# Substitutions in a minibinder against a hemerythrin HHE cation-binding protein

The target is a hemerythrin HHE cation-binding protein from Gammaproteobacteria.

Target sequence: MTTILDFMTEKHRACDDAFAAAEEAVSLNEWQTATEQWRLFSDELKSHLEMEELVLFPRFEEATGNSNGPTNMMRMEHQQMLALSHQIESALSAEQDEEFLGLSETLMVLMQQHNMKEEQVLYPMADQSIPQAGETIEAMNKI

Starting minibinder sequence: RFRFRLPFPEDSPLYRSLELLVDADERGGGDDRDLRRVYERAYDRLPPDERRIIDPFAELFFGLDFRPRRRR

Computed backbone of the complex, before any changes:
């Protein structure tokens, strides 16, 4: 049976793969490929953040009684990730490889720290706390 | 009252350490000195696999990153 941890960790890896492919393309000055891979990353990231903010976090808050703690921190970090993503998109359209790679390094560190908190703590807690995890996964898939 | 559930035995060193941290946070009323002391002692007692969980837990639930200050 698929868990929230397994489902969401796979989504993190998909984001990571597209992100790494975009960085590699920029380092090779392959700007069409970089744009295509960045679009895949951005679409995957947006889908992932919406799954969390519209479905997973509200259900976690209800199940645990905690609405002002870890999920609020994660929402704030989502905003930081989106703000960095917009800056990177500007560097990408301008084909500014040094600016892209500097900003993408910052986003990579932010995502790695963010994902570690979710994978090591938040998602396992969600699997232990939210009744009928399969229903929550189905709801996230419909977004 | 917030309760946390993780896929570990409730009598494990990790669970005991997390409970002590939550108790210290509730007693401290926003002062993190007791919380840091409990964290550092708990960290020293944990197996390596559990040490990697306590840091993200502390950040998520207390908003504190103890890692830079651990090296005294």
């Amino acid at each position: 049976m698929t868990t929230i941890l397994d489902f969401m960790t796979e989504k993190h890896r998909a984001c990571d793969d597209a992100f790494a492919a975009a960085e590699e393309a920029v380092s090779l000055n392959e700007w069409q490929t970089a744009t295509e891979q960045w679009r895949l990353f951005s679409d995957e990231l947006k889908s992932h953040l919406e799954m969390e903010e519209l479905v997973l976090f509200p259900r976690f808050e209800e199940a645990t009684g905690n609405s002002n703690g870890p999920t609020n921190m994660m929402r704030m970090e989502h905003q930081q990730m989106l703000a960095l993503s917009h800056q990177i998109e500007s560097a990408l359209s301008a084909e500014q490889d040094e600016e892209f790679l500097g900003l993408s390094e910052t986003l990579m560190v932010l995502m790695q720290q963010h994902n570690m908190k979710e994978e090591q703590v938040l998602y396992p807690m969600a699997d232990q706390s939210i009744p009928q995890a399969g229903e929550t996964i189905e709801a996230m898939n419909k977004i | 009252r917030f309760r946390f559930r993780l896929p570990f035995p409730e009598d494990s060193p990790l669970y005991r350490s997390l409970e002590l941290l939550v108790d210290a946070d509730e007693r401290g009323g926003g002062d993190d000195r007791d919380l840091r002391r409990v964290y550092e002692r708990a960290y020293d007692r944990l197996p390596p696999d559990e040490r990697r969980i306590i840091d993200p837990f502390a950040e998520l639930f207390f908003g504190l990153d103890f890692r830079p200050r651990r090296r005294r």

All structures and binding effects described here are computed, not measured.

## 1. F57L/L60K

With F57L/L60K applied, binding is predicted to be greatly reduced. In helix 3 of the parent sequence, F57 rests on target V121, while L60 lies among target P70, M74, K117, V121 and L122. The variant cannot be placed reliably on the target. Lysine would bring a positive charge into a mostly nonpolar patch beside target K117, a plausible cost, although the loss of the ring at position 57 may also contribute.

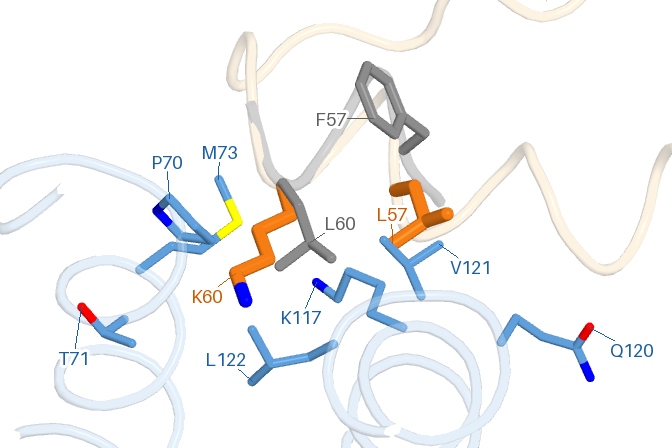
F57L/L60K overlaid on the parent pose near target P70, K117, V121 and L122, with old side chains gray, new ones orange and target residues blue. Only one of the repeated predictions is pictured each time, with dashes for its possible hydrogen bonds; the text follows the consensus of the predictions, so the two can differ.

## 2. P56A

The P56A variant is predicted to bind more weakly than the parent sequence. In binder helix 3, proline contacts target K117, Q120 and V121, whereas alanine reaches only K117. Neighboring binder F57 also loses target V121, suggesting that the proline ring both supplies contact surface and helps position the helix.

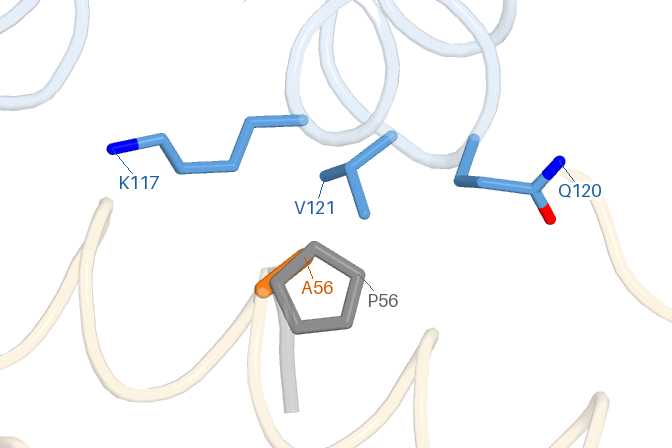
P56A beside target K117, Q120 and V121.

## 3. F2H/F61Y

For F2H/F61Y, modelled binding is far worse. In the parent sequence, loop residue F2 lies against target T64, N66 and M125, and F61 in helix 3 meets target P70 and M125. No dependable binding arrangement emerges for the variant. Both substitutions add polarity to rings that touch methionine, but their effects cannot be separated.

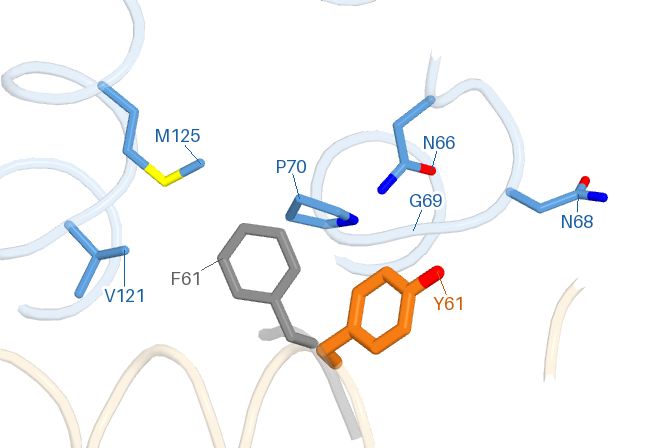
F61Y near target N66, P70, V121 and M125.

## 4. L6V

If L6V were made, binding would probably be compromised. This binder loop position contacts target M125 as either leucine or valine, so the contacts do not explain the decline. The shorter, β-branched valine may fit less closely or favor another loop shape.

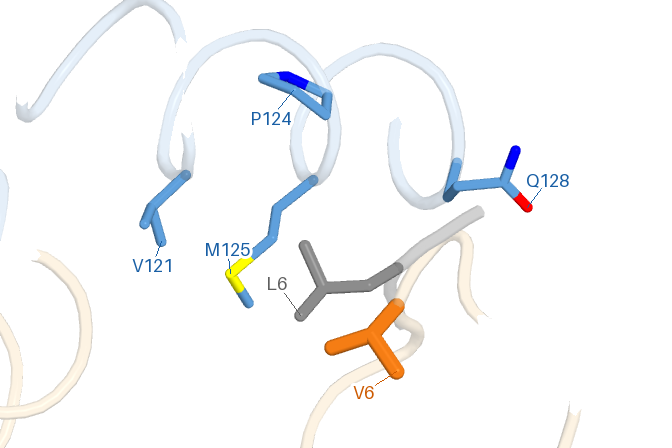
L6V beside target V121, P124, M125 and Q128.

## 5. R52L/G63L

With R52L/G63L applied, predicted binding falls sharply. Binder R52 in helix 3 only grazes target Q120, and its replacement makes no persistent contact. Binder loop residue G63 brushes target M73, whereas L63 meets target M125 in a different pose. The new hydrophobic contact thus comes with a rearranged interface, possibly because the original one cannot accommodate leucine there.

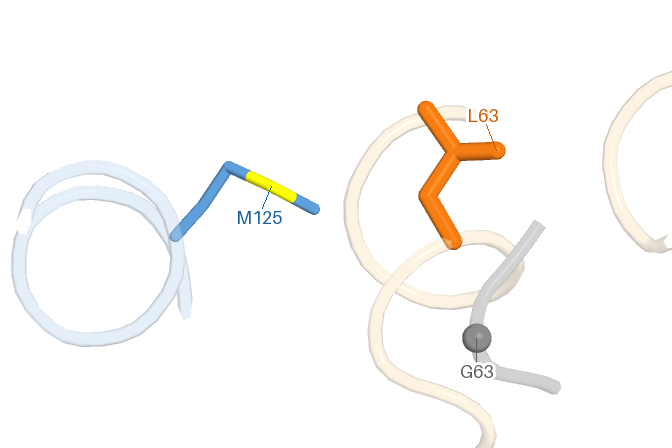
G63L and target M125, with the parent binder overlaid on the new pose.

## 6. E59M

The E59M variant is expected to bind about as strongly as the parent sequence and is not retained. In binder helix 3, E59 forms a salt bridge with target K117 but also sits near the negatively charged target E77. Methionine lies against target M116 and K117. Added nonpolar contact and relief of repulsion may offset the lost salt bridge.

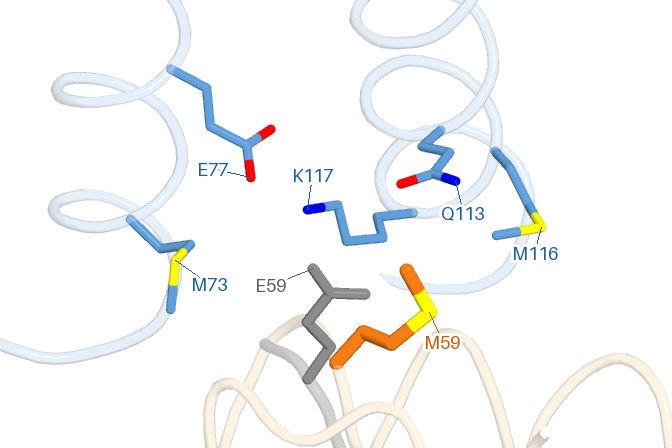
E59M near target E77, M116 and K117.

## 7. G63Y

For G63Y, computed binding is much worse. The binder loop glycine makes only marginal contact with target M73, and the tyrosine variant has no well-defined placement. A bulky ring may not fit here, or the loop may need backbone angles that glycine adopts most easily. Either reading also fits the result for R52L/G63L.

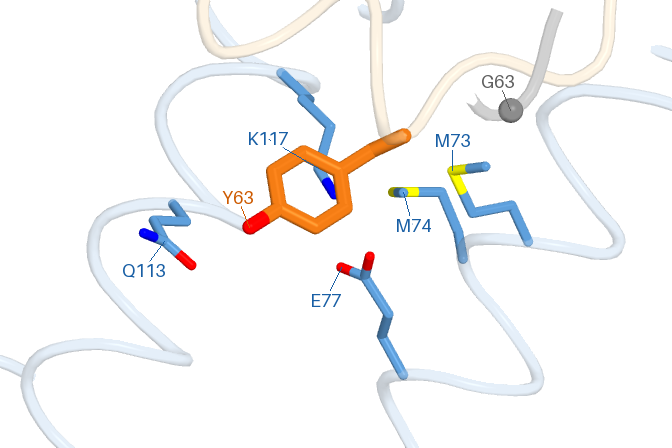
G63Y overlaid on the parent pose near target M73, M74, E77 and K117.

## 8. F8W

If F8W were made, binding would be expected to improve. Binder loop residue F8 has no lasting contact with the target, whereas tryptophan reaches target V121. Adjacent binder P7 gains target M125 and loses target Q128. The larger indole probably extends coverage of the hydrophobic surface already engaged by helix 3. This variant becomes the parent sequence.

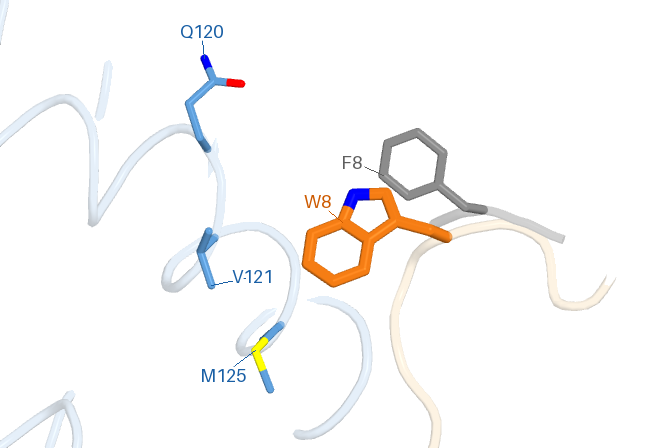
F8W beside target Q120, V121 and M125.

## 9. F4Y/D32I

With F4Y/D32I applied, binding is predicted to be strongly reduced. In the binder loop, Y4 keeps the phenylalanine contacts with target T64 and M125 and adds packing and a hydrogen bond to target N66, although binder L6 loses target M125. Position 32 in binder helix 2 has no stable target contact before or after. The contacts account poorly for so large a decline, and replacing aspartate with isoleucine may act indirectly through the binder's fold.

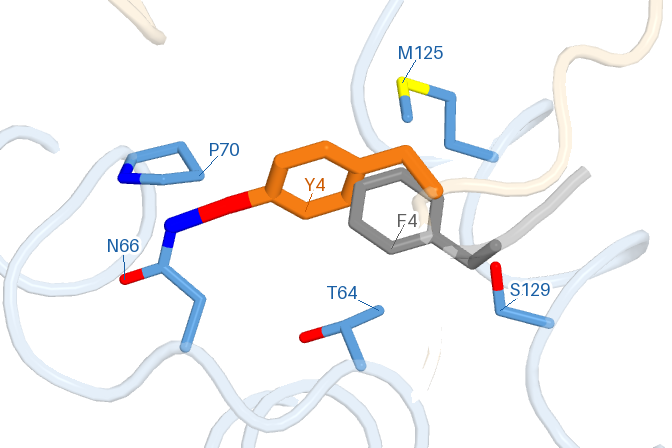
F4Y near target T64, N66, P70 and M125.

## 10. F57W

The F57W variant is predicted to bind far more weakly than the parent sequence. Phenylalanine in binder helix 3 sits against target V121, but with tryptophan no reliable complex is obtained. Space may be limited here, since binder W8, P56 and L60 gather around the same valine.

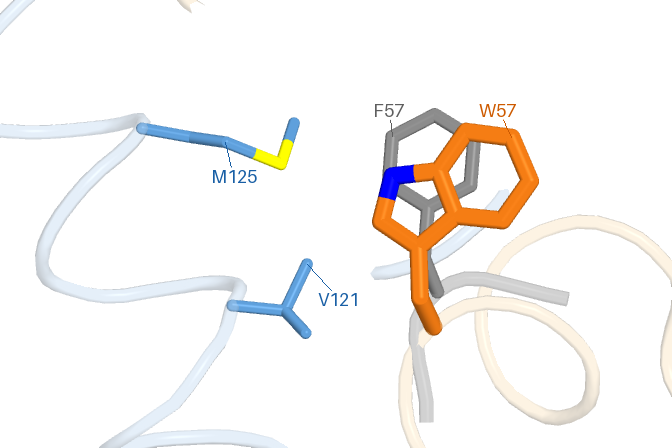
F57W beside target V121 and M125.

## 11. A58L

For A58L, modelled binding is far worse. A58 in binder helix 3 makes no sustained target contact, and the variant's position on the target is uncertain, so direct contacts offer no explanation. A larger side chain could disturb how this helix sits against the rest of the binder.

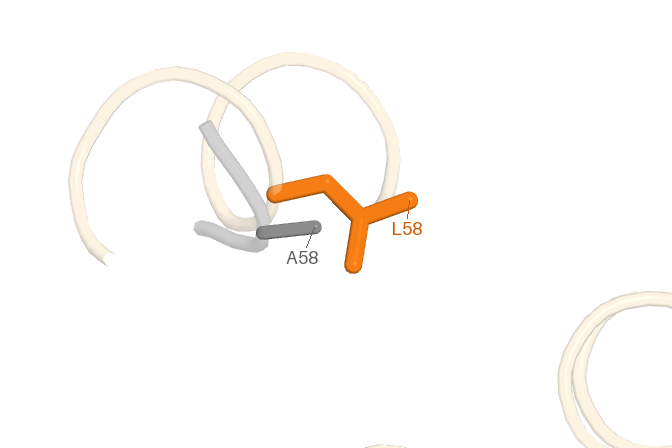
A58L, with no target residue close enough to be shown.

## 12. R3D/W8F

If R3D/W8F were made, binding would be expected to suffer severely. In the binder loop, R3 hydrogen-bonds to the backbone of target G65, whereas aspartate merely skims target T64. Reverting W8 removes its contact with target V121. The reversion undoes an earlier gain and probably explains part of the decline, while R3D may add to it.

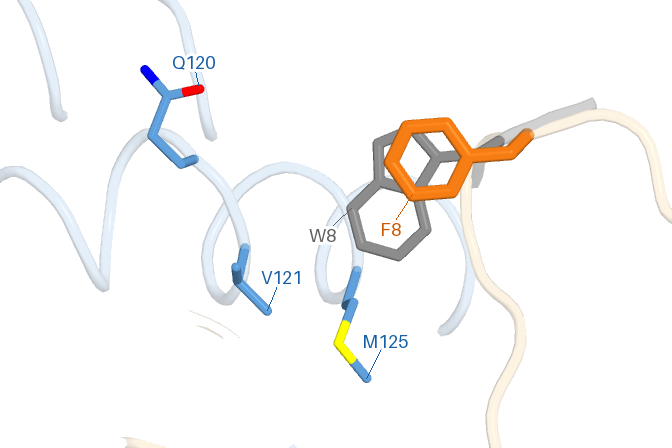
W8F beside target Q120, V121 and M125.

## 13. R52F/F57Y

With R52F/F57Y applied, computed binding is greatly reduced. In binder helix 3, F52 settles against target Q120, which arginine hardly reaches, and Y57 retains the contact with target V121. Binder L6, however, loses target M125. These modest changes do not readily explain the outcome, though the added hydroxyl may be poorly tolerated, as every variant that replaces F57 fares much worse.

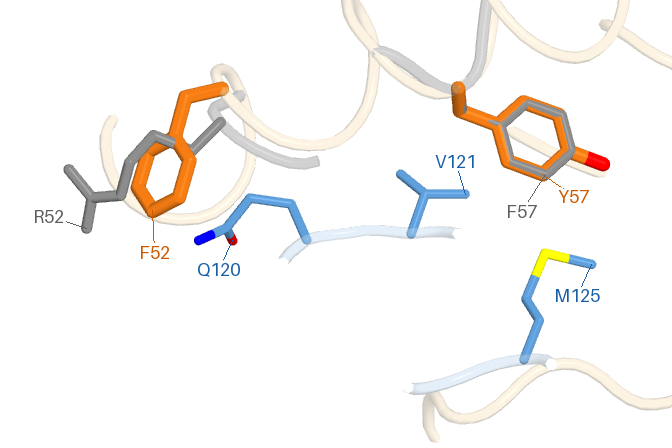
R52F/F57Y near target Q120, V121 and M125.

## 14. R5H

The R5H variant is predicted to bind about as well as the parent sequence and is not carried forward. Binder loop residue R5 lies along target Q128, while histidine only lightly touches target Q128 and S129. This side chain's packing therefore appears to contribute little in this background.

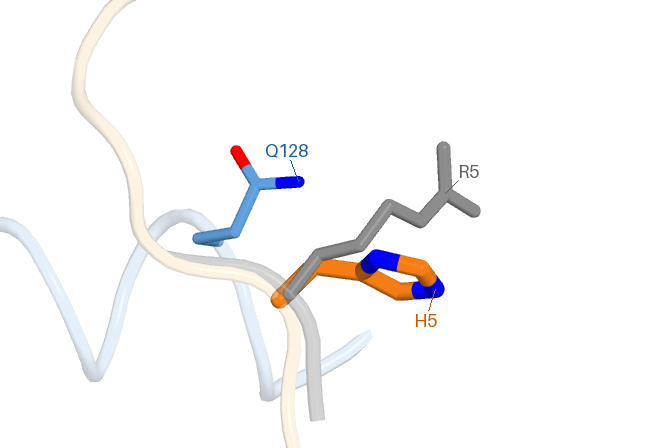
R5H beside target Q128.

## 15. R3N/F4Y

For R3N/F4Y, predicted binding is better, and the variant becomes the parent sequence. Binder N3 gives up the arginine's hydrogen bond to the target G65 backbone and just brushes target T64. Binder Y4 keeps target T64 and M125, adds target F60, N66 and P70, and hydrogen-bonds to N66. Further along the loop, binder R5 gains a hydrogen bond to the backbone of target Q128, and the binder L6 backbone also bonds to Q128. In helix 3, P56 gains target M116 and E59 loses target M73.

Tyrosine plausibly suits this site by pairing a ring for nonpolar packing with a hydroxyl for a polar neighbor. However, F4Y is never tested alone, and the contrast with F4Y/D32I could reflect harm from D32I, help from R3N, or both.

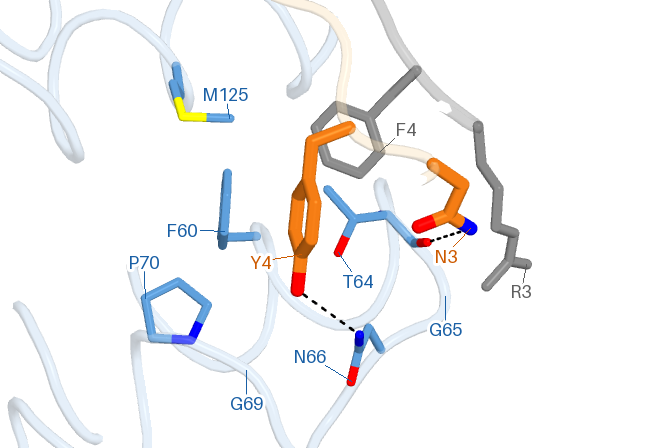
R3N/F4Y near target F60, T64, G65, N66, P70 and M125.

## 16. Y43F/P56A

If Y43F/P56A were made, binding would be expected to weaken. Position 43 in binder helix 2 has no consistent target contact with either ring. Binder A56 retains target K117 and V121 but loses M116 and Q120. The binder L6 backbone also loses its hydrogen bond to target Q128, while binder E59 regains target M73. P56A is a likely contributor, given its effect alone in variant 2.

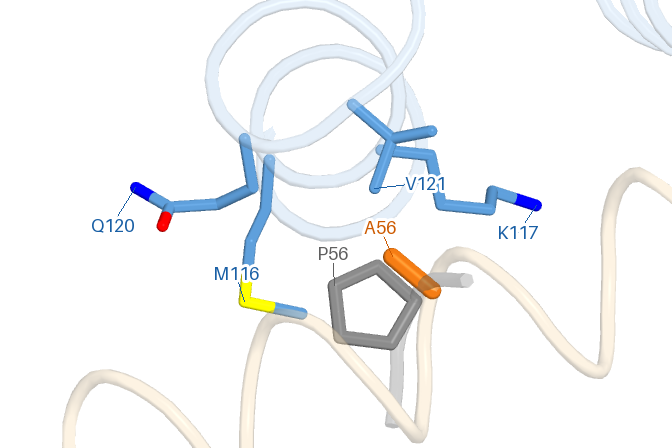
P56A beside target M116, K117, Q120 and V121.

## 17. P7S/R67Y

With P7S/R67Y applied, modelled binding drops steeply. Binder loop residue P7 spans target P124, M125 and Q128, whereas serine keeps only M125. In binder helix 4, R67Y removes a glancing contact with target M116. Binder W8 gains target M125, but binder Y4 loses target F60, T64 and its hydrogen bond to N66. Proline's rigidity may hold the whole loop in register, although neither substitution is tested separately.

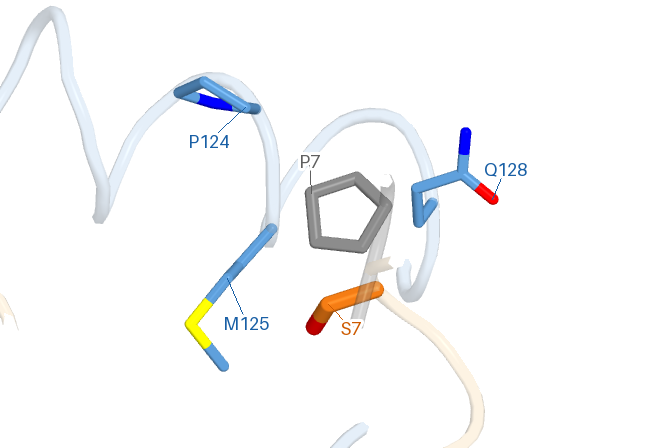
P7S beside target P124, M125 and Q128.

## 18. P56A

Applied alone to the current parent sequence, P56A is predicted to bind more weakly. Alanine again keeps target K117 and V121 while losing M116 and Q120. Binder Y4 loses target P70, and binder L6 loses its backbone hydrogen bond to target Q128. New contacts from binder N3, F57 and E59 to target T64, M125 and M73, respectively, apparently do not compensate. The decline therefore does not require Y43F.

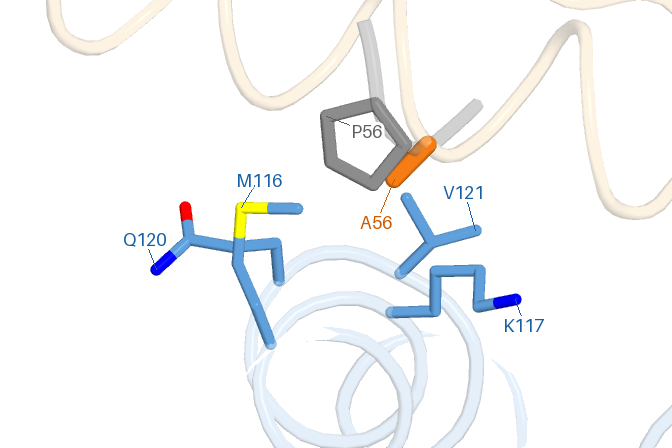
P56A near target M116, K117, Q120 and V121.

## 19. Y4N

For Y4N, computed binding is worse. Binder Y4 contacts target F60, T64, N66, P70 and M125 and hydrogen-bonds to N66, whereas asparagine only grazes target Q128. Binder R5 loses its packing on Q128 and its bond to that residue's backbone, and binder L6 loses its hydrogen bond there, while binder E59 regains target M73. A small polar side chain seems unable to anchor the loop as the aromatic ring does.

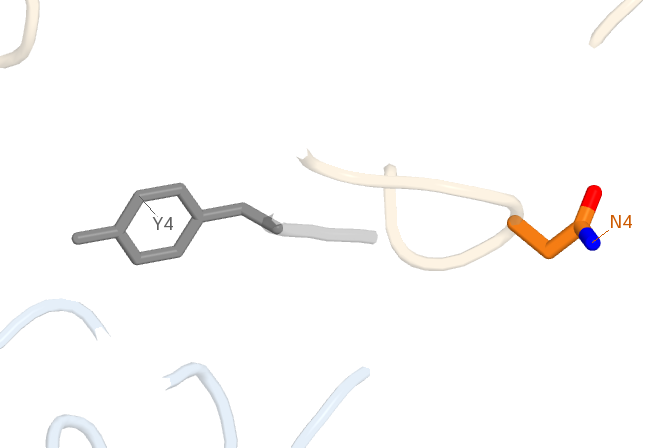
Y4N with the parent binder overlaid on the new pose and no target residue close enough to be shown.

## Final design and target preferences

The best design is variant 15, which carries R3N/F4Y/F8W. It is predicted to bind better than the starting design, and its interface is modelled with confidence.

Final sequence: RFNYRLPWPEDSPLYRSLELLVDADERGGGDDRDLRRVYERAYDRLPPDERRIIDPFAELFFGLDFRPRRRR

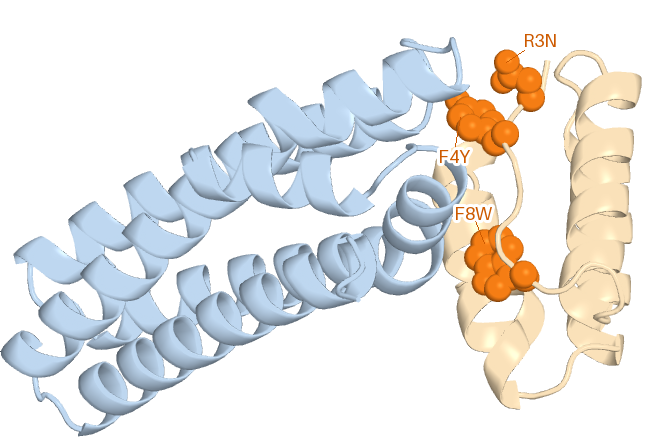
The final complex, with the target pale blue, the binder pale orange and the side chains changed by R3N/F4Y/F8W as orange spheres.

The predictions favor a binder that covers the nonpolar surface around target P70, V121 and M125 from both a helix and a loop. In binder helix 3, they favor proline at 56 against target M116, K117, Q120 and V121, phenylalanine at 57 on V121, leucine at 60 among P70, M74, K117 and V121, and phenylalanine at 61 on P70 and M125. Binder position 59 accepts either glutamate, which pairs with target K117, or methionine.

In the binder's N-terminal loop, the predictions favor tyrosine at 4, together with asparagine at 3, to combine aromatic packing with a hydrogen bond to target N66. They also favor leucine over valine at 6, proline at 7 against target P124 and M125, and tryptophan at 8 to reach target V121. Hydrogen bonds from binder positions 5 and 6 to target Q128 complete this edge.

The predictions disfavor smaller side chains at binder positions 4, 6 and 56, and added bulk at 57, 58 and 63. Charge at 60, added polarity at 2, 7 or 61, aspartate at 3 and isoleucine at 32 also warrant caution, although that evidence comes only from paired substitutions.